Designing a minibinder for a protein acetyllysine N-acetyltransferase

The target is a protein acetyllysine N-acetyltransferase from Gammaproteobacteria.

Target sequence: MTHPDNRRLIIFTGAGISAESGVPTFRTGPDGLWHNHRIEDVCNIDTFEQNYDLVHEFYNARRTALQGVNPNPAHQAIADLQQQHGERVRLMTTNVDDLHERAGSPVVEHIHGNLLELVNLAEGEIQPIGYEAFDHAAHPPHFKPNVVFFGEVAPVYRDLFELMNSLSSDDLVLVVGSSESVVQFCLQAYQGSGGEAIILYVDPTETCPYDRMLGAGFKPYTEHFRMGAVEALSQGSDVRAWVEEWLQG

Starting binder sequence: MKLELKFQGKKLSLDIDKLKASDVNYKYFKFFADVTKEERRKHADEMFEFFKKVMVSAYNLAKSKGEI

A model of the two together, with the target as the first chain:
């Protein structure tokens, strides 16, 4: 049924691939606070105006820290596949860093936005800022980090929905470094394809993220490779070999 | 806070304040488990509105609990 030219590779990446490059995690401590502030206070659209300075302090710290990290071999492998196979390889990510782009990925769809961009709310325009801290005190207070906040609807959700519902037996879905706790790529791909797509889950977690809810025996993926992205996409790995064979037919 | 879905005479109502983000996604999956690909395409706009509600709810829950 599958013709080699019709085959797609659909890649979804999460925080795990970025963590392997050393991207700092700005998570809350045991008390639910980030540097004595609730996460809700730094990424909530309803309180953005009241927390304007704090929001920019938070995102400036994250943005400038990206300058000190580099893409890893998994980013490079994905970029190489996209460059070799063109539109047959599609990449969507929940990550807000630029590591896929820096590795040479020609098209990266950011589900939750881009840390290196600001939205000028007065003009409705996206403005690149690179790795610089934004001097928010020197500008009118209508610049927002281009990252999806609590209370916002991500523009890319329509594209994600349409991709998931387009999946078929002509598709191999590779989910890499996702906790599957927020965007459940495996479950959505399984449902959208009617169980027909091949779904490879790459994450070092020992347990299936779906065990608690789906009960014994049901997994919304073909196979779980309990390893990190760099290992899984290295030359000679089973995952890398599967993906390359899939795209060549 | 409540998430309510209604489709073809079926109703799902969730008190999402008591759930994890993954639970919201799972309840959505189960609610639509018997809907075929053809039915999803036939009702694509309505299905997207449900998808959007679930995605926003799960994302907000995860952020409020420091999971992302």
């Amino acid at each position: 049924m599958t013709h080699p030219d019709n085959r797609r590779l659909i890649i979804f990446t999460g925080a795990g691939i970025s963590a392997e490059s050393g991207v700092p995690t700005f998570r809350t401590g045991p008390d639910g606070l980030w540097h004595n502030h609730r996460i809700e206070d730094v990424c909530n659209i309803d309180t953005f105006e009241q927390n304007y300075d704090l929001v920019h302090e938070f995102y400036n710290a994250r943005r400038t820290a990206l300058q000190g990290v580099n893409p890893n071999p998994a980013h490079q492998a994905i970029a190489d596949l996209q460059q070799q196979h063109g539109e047959r390889v599609r990449l969507m990510t929940t990550n807000v860093d630029d590591l896929h782009e820096r590795a040479g990925s020609p098209v990266v769809e950011h589900i939750h936005g881009n840390l290196l961009e600001l939205v000028n709310l007065a003009e409705g325009e996206i403005q690149p800022i690179g790795y610089e801290a934004f001097d928010h005190a020197a500008h009118p207070p209508h610049f927002k980090p281009n990252v999806v906040f609590f209370g916002e609807v991500a523009p890319v959700y329509r594209d994600l929905f349409e991709l998931m519902n387009s999946l078929s037996s002509d598709d191999l879905v590779l989910v890499v470094g996702s906790s599957e706790s927020v965007v459940q790529f495996c479950l959505q791909a399984y449902q959208g394809s009617g169980g027909e797509a091949i779904i490879l889950y790459v994450d070092p977690t020992e347990t299936c993220p779906y065990d608690r809810m789906l009960g014994a025996g049901f997994k919304p993926y073909t196979e779980h490779f309990r390893m990190g992205a760099v290992e899984a996409l290295s030359q000679g790995s089973d995952v890398r070999a599967w993906v390359e064979e899939w795209l060549q037919g | 806070m409540k998430l309510e879905l209604k489709f073809q005479g079926k109703k799902l109502s969730l008190d999402i304040d008591k759930l994890k983000a993954s639970d919201v996604n799972y309840k959505y999956f189960k609610f639509f488990a018997d809907v075929t690909k053809e039915e999803r395409r036939k009702h694509a706009d309505e299905m997207f509105e449900f998808f959007k509600k679930v995605m926003v709810s799960a994302y907000n829950l995860a952020k409020s609990k420091g999971e992302i």

The structures and binding effects here are all model predictions, and experiments might show something different.

The first variant makes the substitutions D23N/Y28A/F48M in the starting binder, which serves as the template, the best design so far. Binder D23 forms a salt bridge with target R212, Y28 grazes target Q191, and F48 lies against target Y157, R158 and F161. Computed binding goes down sharply, and the variant has no reliable placement on the target. Removing a charge and two aromatic rings may cost too much, though their shares cannot be separated.

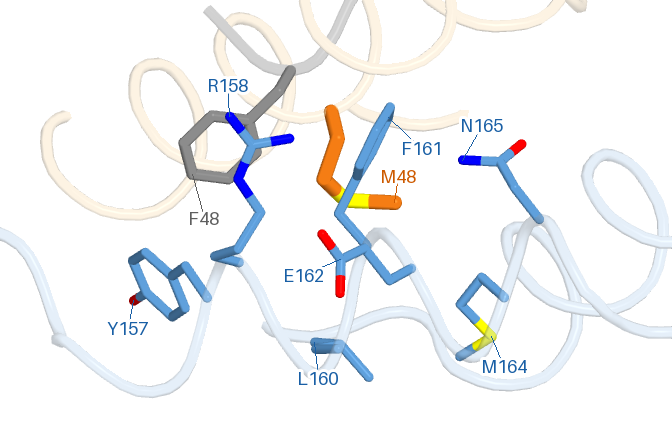
F48M near target Y157, R158 and F161, with the variant laid onto the template's pose, the old side chain gray, the new one orange and target residues blue. These views use one predicted model apiece and draw its polar contacts as dashes; some don't hold up in repeat predictions, and the text doesn't count them.

N60D alters a residue in the binder's third helix that rests on target F150 and hydrogen bonds to the backbone of target G151. Computed binding holds about steady, so the template stays. Aspartate keeps both contacts, probably because it has nearly the same shape as asparagine and can still accept a hydrogen bond.

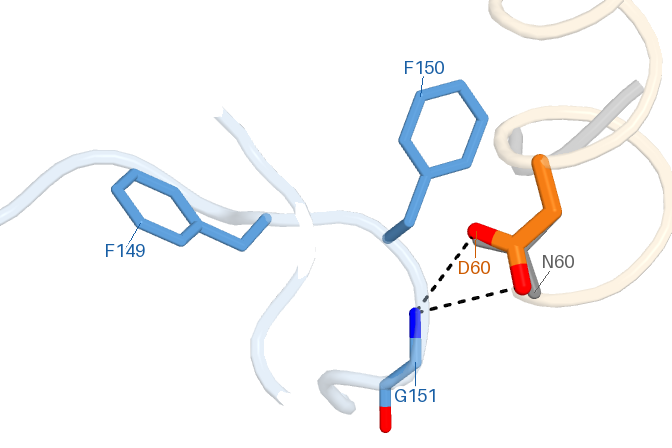
N60D beside target F149, F150 and G151.

In the second helix, K37R replaces a lysine that touches target S193 and hydrogen bonds to the backbone of target L167. There is little change in computed binding, and the substitution is not kept. Arginine adds hydrogen bonds to the target backbone at G192 and S193 and a salt bridge with target E196, while binder R40 loses its bond to target N165. Extra polar contacts may only repay the cost of taking those groups out of water.

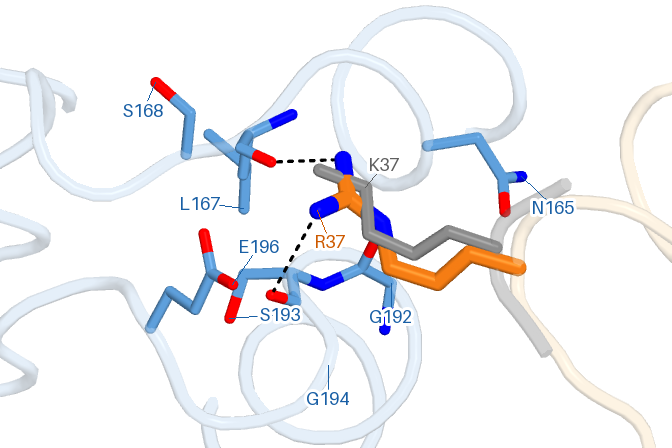
K37R with target L167, G192, S193 and E196.

A33Y/K37E changes that same lysine along with a loop alanine that just reaches target Q191. Computed binding goes far down, with no dependable bound structure. Glutamate cannot donate the lysine's hydrogen bond and may be repelled by target E196, but the bulky tyrosine could also be responsible.

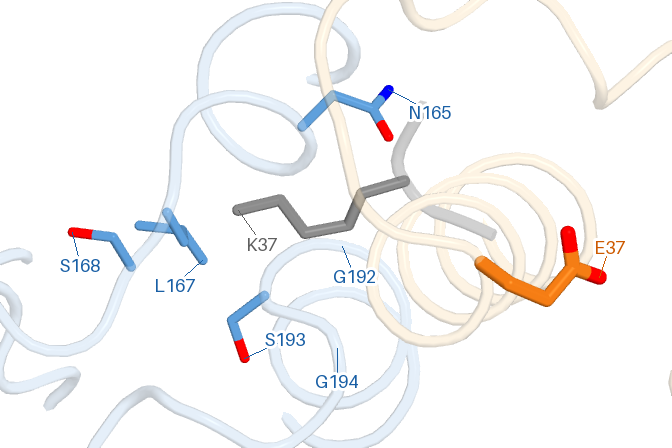
K37E near target L167 and S193, with the variant laid onto the template's pose.

D23Y/R40Q replaces the partner of target R212 and an arginine that hydrogen bonds to target N165 and the backbone of target Q191 and G192. The result is a steep drop in computed binding, and how the binder would sit is uncertain. Tyrosine cannot form the salt bridge, and glutamine has less reach than arginine. Either loss could matter.

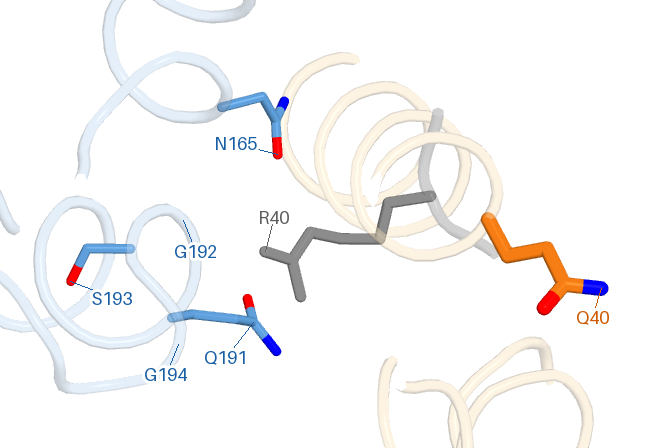
R40Q near target N165, Q191 and G192, with the variant laid onto the template's pose.

V56T puts a hydroxyl in place of a methyl group on a third-helix residue that leans on target V153. Computed binding goes up, and this variant becomes the template. Threonine only brushes target E152, V153 and Y157. Elsewhere, binder S64 meets target F150 and binder K37 pairs with target E196, while some hydrogen bonds from the second helix disappear. A partly exposed site may suit a more polar residue, but the contacts do not clearly explain the gain.

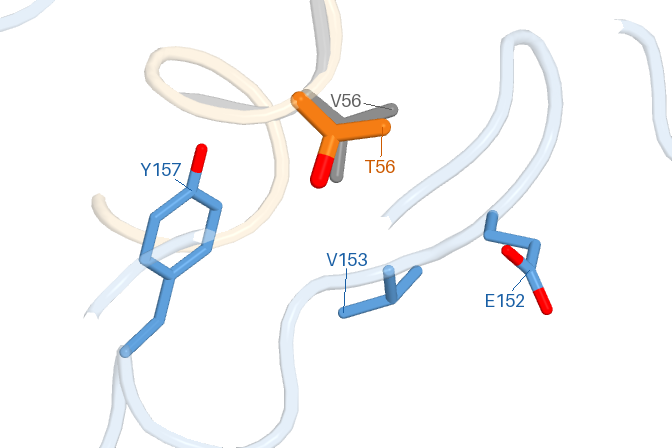
V56T next to target E152, V153 and Y157.

Next comes Y26Q/K52L/K63L. Binder Y26 lies on target M213 and L214 and hydrogen bonds to the M213 backbone, K52 touches target V153, and K63 touches target C43 and F150. Up goes computed binding, and all three substitutions enter the template. Q26 bonds to the backbone of target P209 and adds contact with target Y210. L52 extends its contacts to target Y157, and L63 to target F149. Leucine plausibly suits these nonpolar surfaces better than lysine, although no single substitution can take the credit.

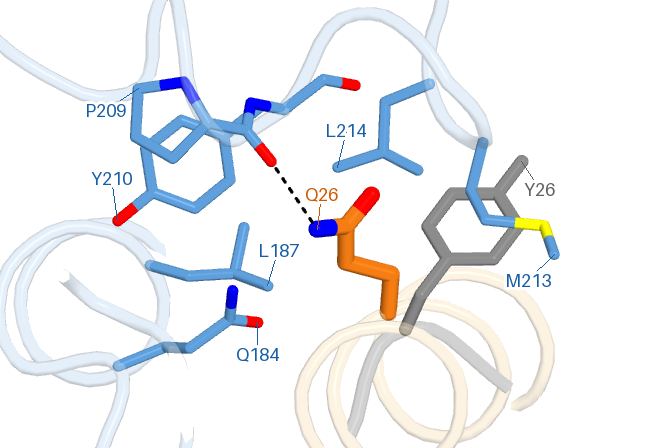
Y26Q among target P209, Y210, M213 and L214.

D45E lengthens an acidic residue in the third helix that has no lasting target contact in this template. Computed binding stays about level, and D45 remains. Glutamate forms a salt bridge with target R158, as aspartate did in the starting design. Such a pair may be worth little when water competes for both charges.

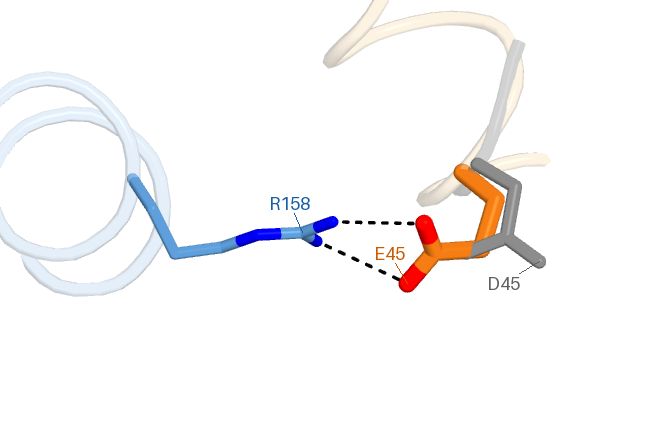
D45E and target R158.

With N60S/L63E, the changes fall on the asparagine bonded to the backbone of target G151 and the leucine against target C43, F149 and F150. This sends computed binding down a long way. Both new residues still touch target F150, but the hydrogen bond and the C43 and F149 contacts are gone. Serine is probably too short to do what asparagine and aspartate do, and glutamate brings a charge to a nonpolar patch.

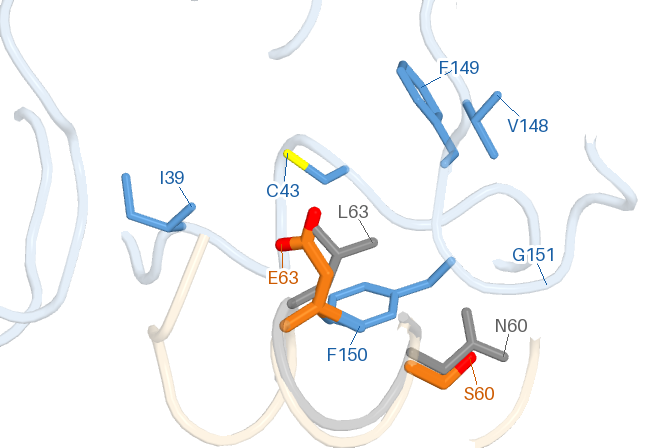
N60S/L63E with target C43, F149, F150 and G151.

S22H/L52D swaps a first-helix serine, joined backbone to backbone with target S181, and the leucine on target V153 and Y157. Computed binding hardly moves, and the template is unchanged. Histidine preserves the backbone bond, which needs no particular side chain, and also reaches target P209. D52 keeps only faint contact with target Y157, and binder D23 loses its salt bridge. Either these contacts are dispensable here or the histidine makes up for them.

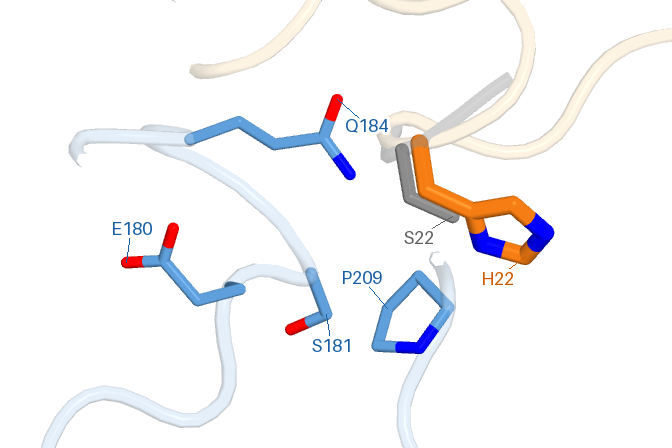
S22H beside target S181, Q184 and P209.

M47Y/F51W involves two third-helix residues that touch target F161, with F51 also contacting target Y157, L160 and Q188. Computed binding goes up, making this the new template. Y47 only skims target F161, whereas W51 retains the nonpolar contacts and hydrogen bonds to target Q188. Tryptophan offers both a broad ring and an NH donor, a plausible fit for a greasy site with a polar edge, but it is not tested alone.

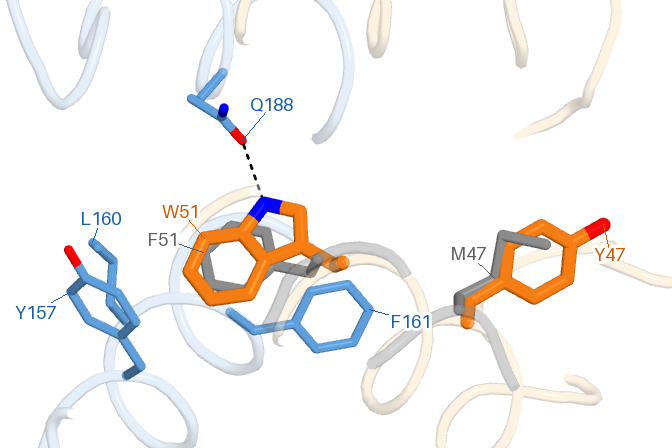
M47Y/F51W with target Y157, L160, F161 and Q188.

In Y28L/R40H/E67R, the binder's tyrosine lightly touches target F161 and Q191, its arginine bonds to the backbone of target Q191 and G192, and its glutamate grazes target R27 and S181. Computed binding goes down heavily. None of the replacements holds a steady contact, and binder S22 loses its backbone bond to target S181. Histidine likely cannot reach where arginine did, and a positive charge near target R27 may add to the cost.

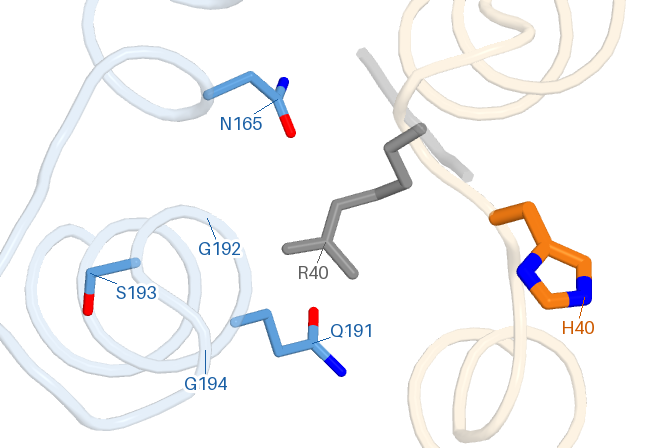
R40H near target Q191 and G192.

Q26G/R40L replaces that arginine again, together with a glutamine that in this template bonds to target Q184 and the backbone of target P209 and M213. A large fall in computed binding follows. G26 has only slight contact with target Q184 and M213, while L40 still touches target Q191 but has no side-chain donor. The missing hydrogen bonds are a likely cause, and glycine may also loosen the first helix.

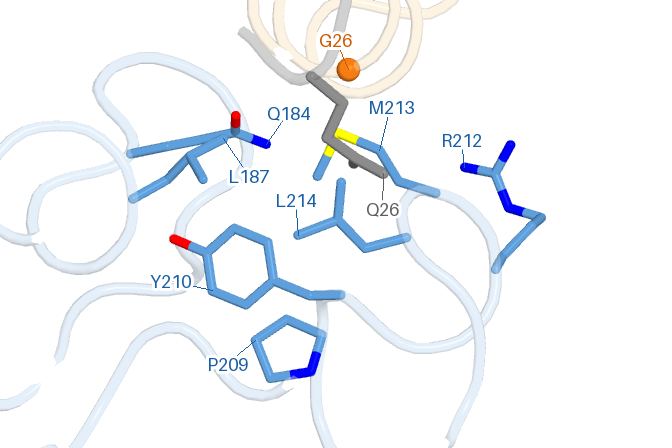
Q26G with target Q184, P209, Y210, M213 and L214.

A62D changes a small third-helix residue that sits against target V182. On its own, it takes computed binding far down. Aspartate loses that contact and merely brushes target S181, and binder K20 and S22 lose contacts as well. The likely problem is a larger, charged group in a snug nonpolar spot.

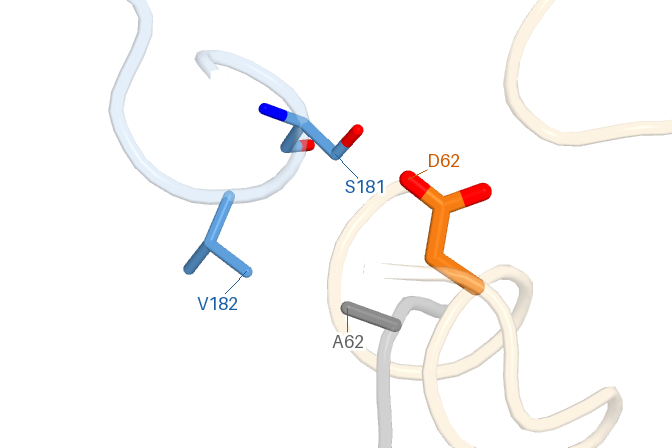
A62D beside target S181 and V182.

Q26G/R40L/R41K repeats the earlier pair and also replaces R41, which lies along target N165 and S166 and bonds to the backbone of target N165 and L167. Again computed binding goes down sharply. G26 and L40 behave as before, and K41 finds no stable partner. Since the pair already causes a large drop, this says little about the cost of R41K.

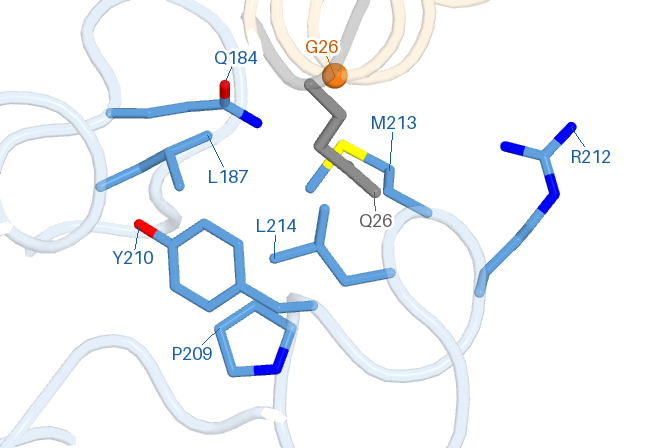
Q26G, from the triple variant, near target Q184, P209 and M213.

F32S/Y59L/E67G alters two lightly engaged residues, F32 by target Q191 and E67 by target R27 and S181, plus Y59, which contacts target H112, V148 and V182 and bonds to the V148 backbone. Computed binding ends up much lower. S32 still grazes target Q191, G67 has no steady contact, and L59 retains only target V182. Losing tyrosine's reach and hydroxyl is the most visible explanation, though the other substitutions may contribute.

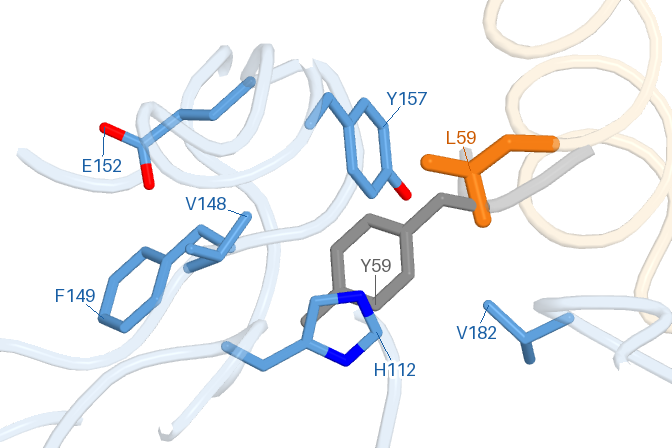
Y59L with target H112, V148 and V182.

K20R/D23F changes both a loop lysine lying close to the like charge of target R212 and the aspartate that pairs with R212 and touches target M213. Down goes computed binding, by a wide margin, leaving no trustworthy bound arrangement. The variant plausibly suffers from keeping a positive charge beside target R212 while removing the negative one that offsets it.

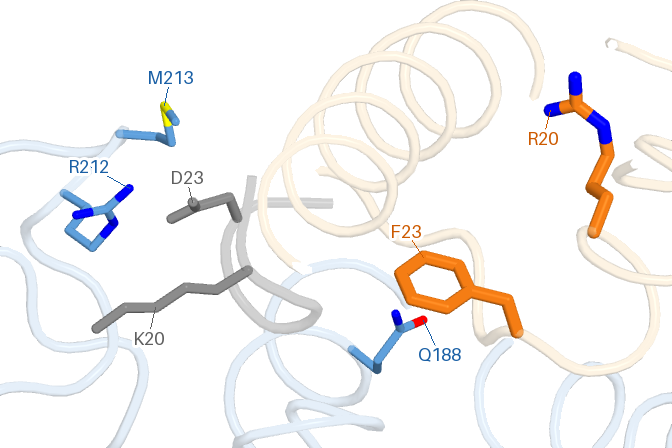
K20R/D23F near target R212 and M213, with the variant laid onto the template's pose.

D23F/A62V combines the same aspartate substitution with a change to the alanine on target V182. Computed binding goes down steeply, and the binder's position is again unresolved. Valine may crowd the alanine's site. Every variant replacing D23 has lost a reliable placement, which suggests that this residue matters, but each carries other substitutions too.

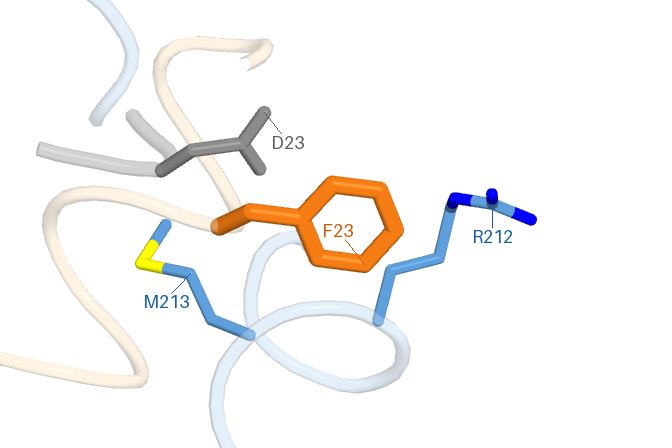
D23F beside target R212 and M213.

The best design overall carries Y26Q/M47Y/F51W/K52L/V56T/K63L. Its computed binding is far above that of the starting binder, and its interface is predicted with confidence.

Final binder sequence: MKLELKFQGKKLSLDIDKLKASDVNQKYFKFFADVTKEERRKHADEYFEFWLKVMTSAYNLALSKGEI

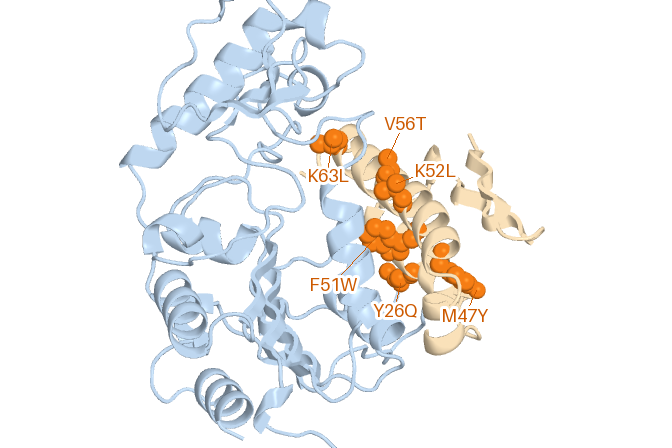
The final complex, with the target pale blue, the binder pale orange and the side chains that differ from the start as orange spheres.

The predictions favor a largely nonpolar face on the binder's third helix. That means aromatic F48 and W51 against target Y157 and F161, tyrosine at 59 reaching target H112 and V148, and leucine at 63 on target F149 and F150. They also favor small, uncharged alanine at 62 and threonine over valine at 56, the preferences backed by single substitutions. Binder F29 and M55 add nonpolar contacts but are never varied.

Around that face, the predictions favor polar groups with the right reach: aspartate at 23 for target R212, glutamine at 26 for target Q184 and the nearby backbone, arginine at 40 for the backbone of target Q191 and G192, and asparagine or aspartate at 60 for target G151. Positions 22, 45 and 52 appear more forgiving, and 37 accepts lysine or arginine. The clearest thing to avoid is aspartate at 62. On evidence from combined substitutions, the predictions also disfavor glutamate at 37 or 63, replacing D23, and shortening the side chains at 26, 40, 59 or 60.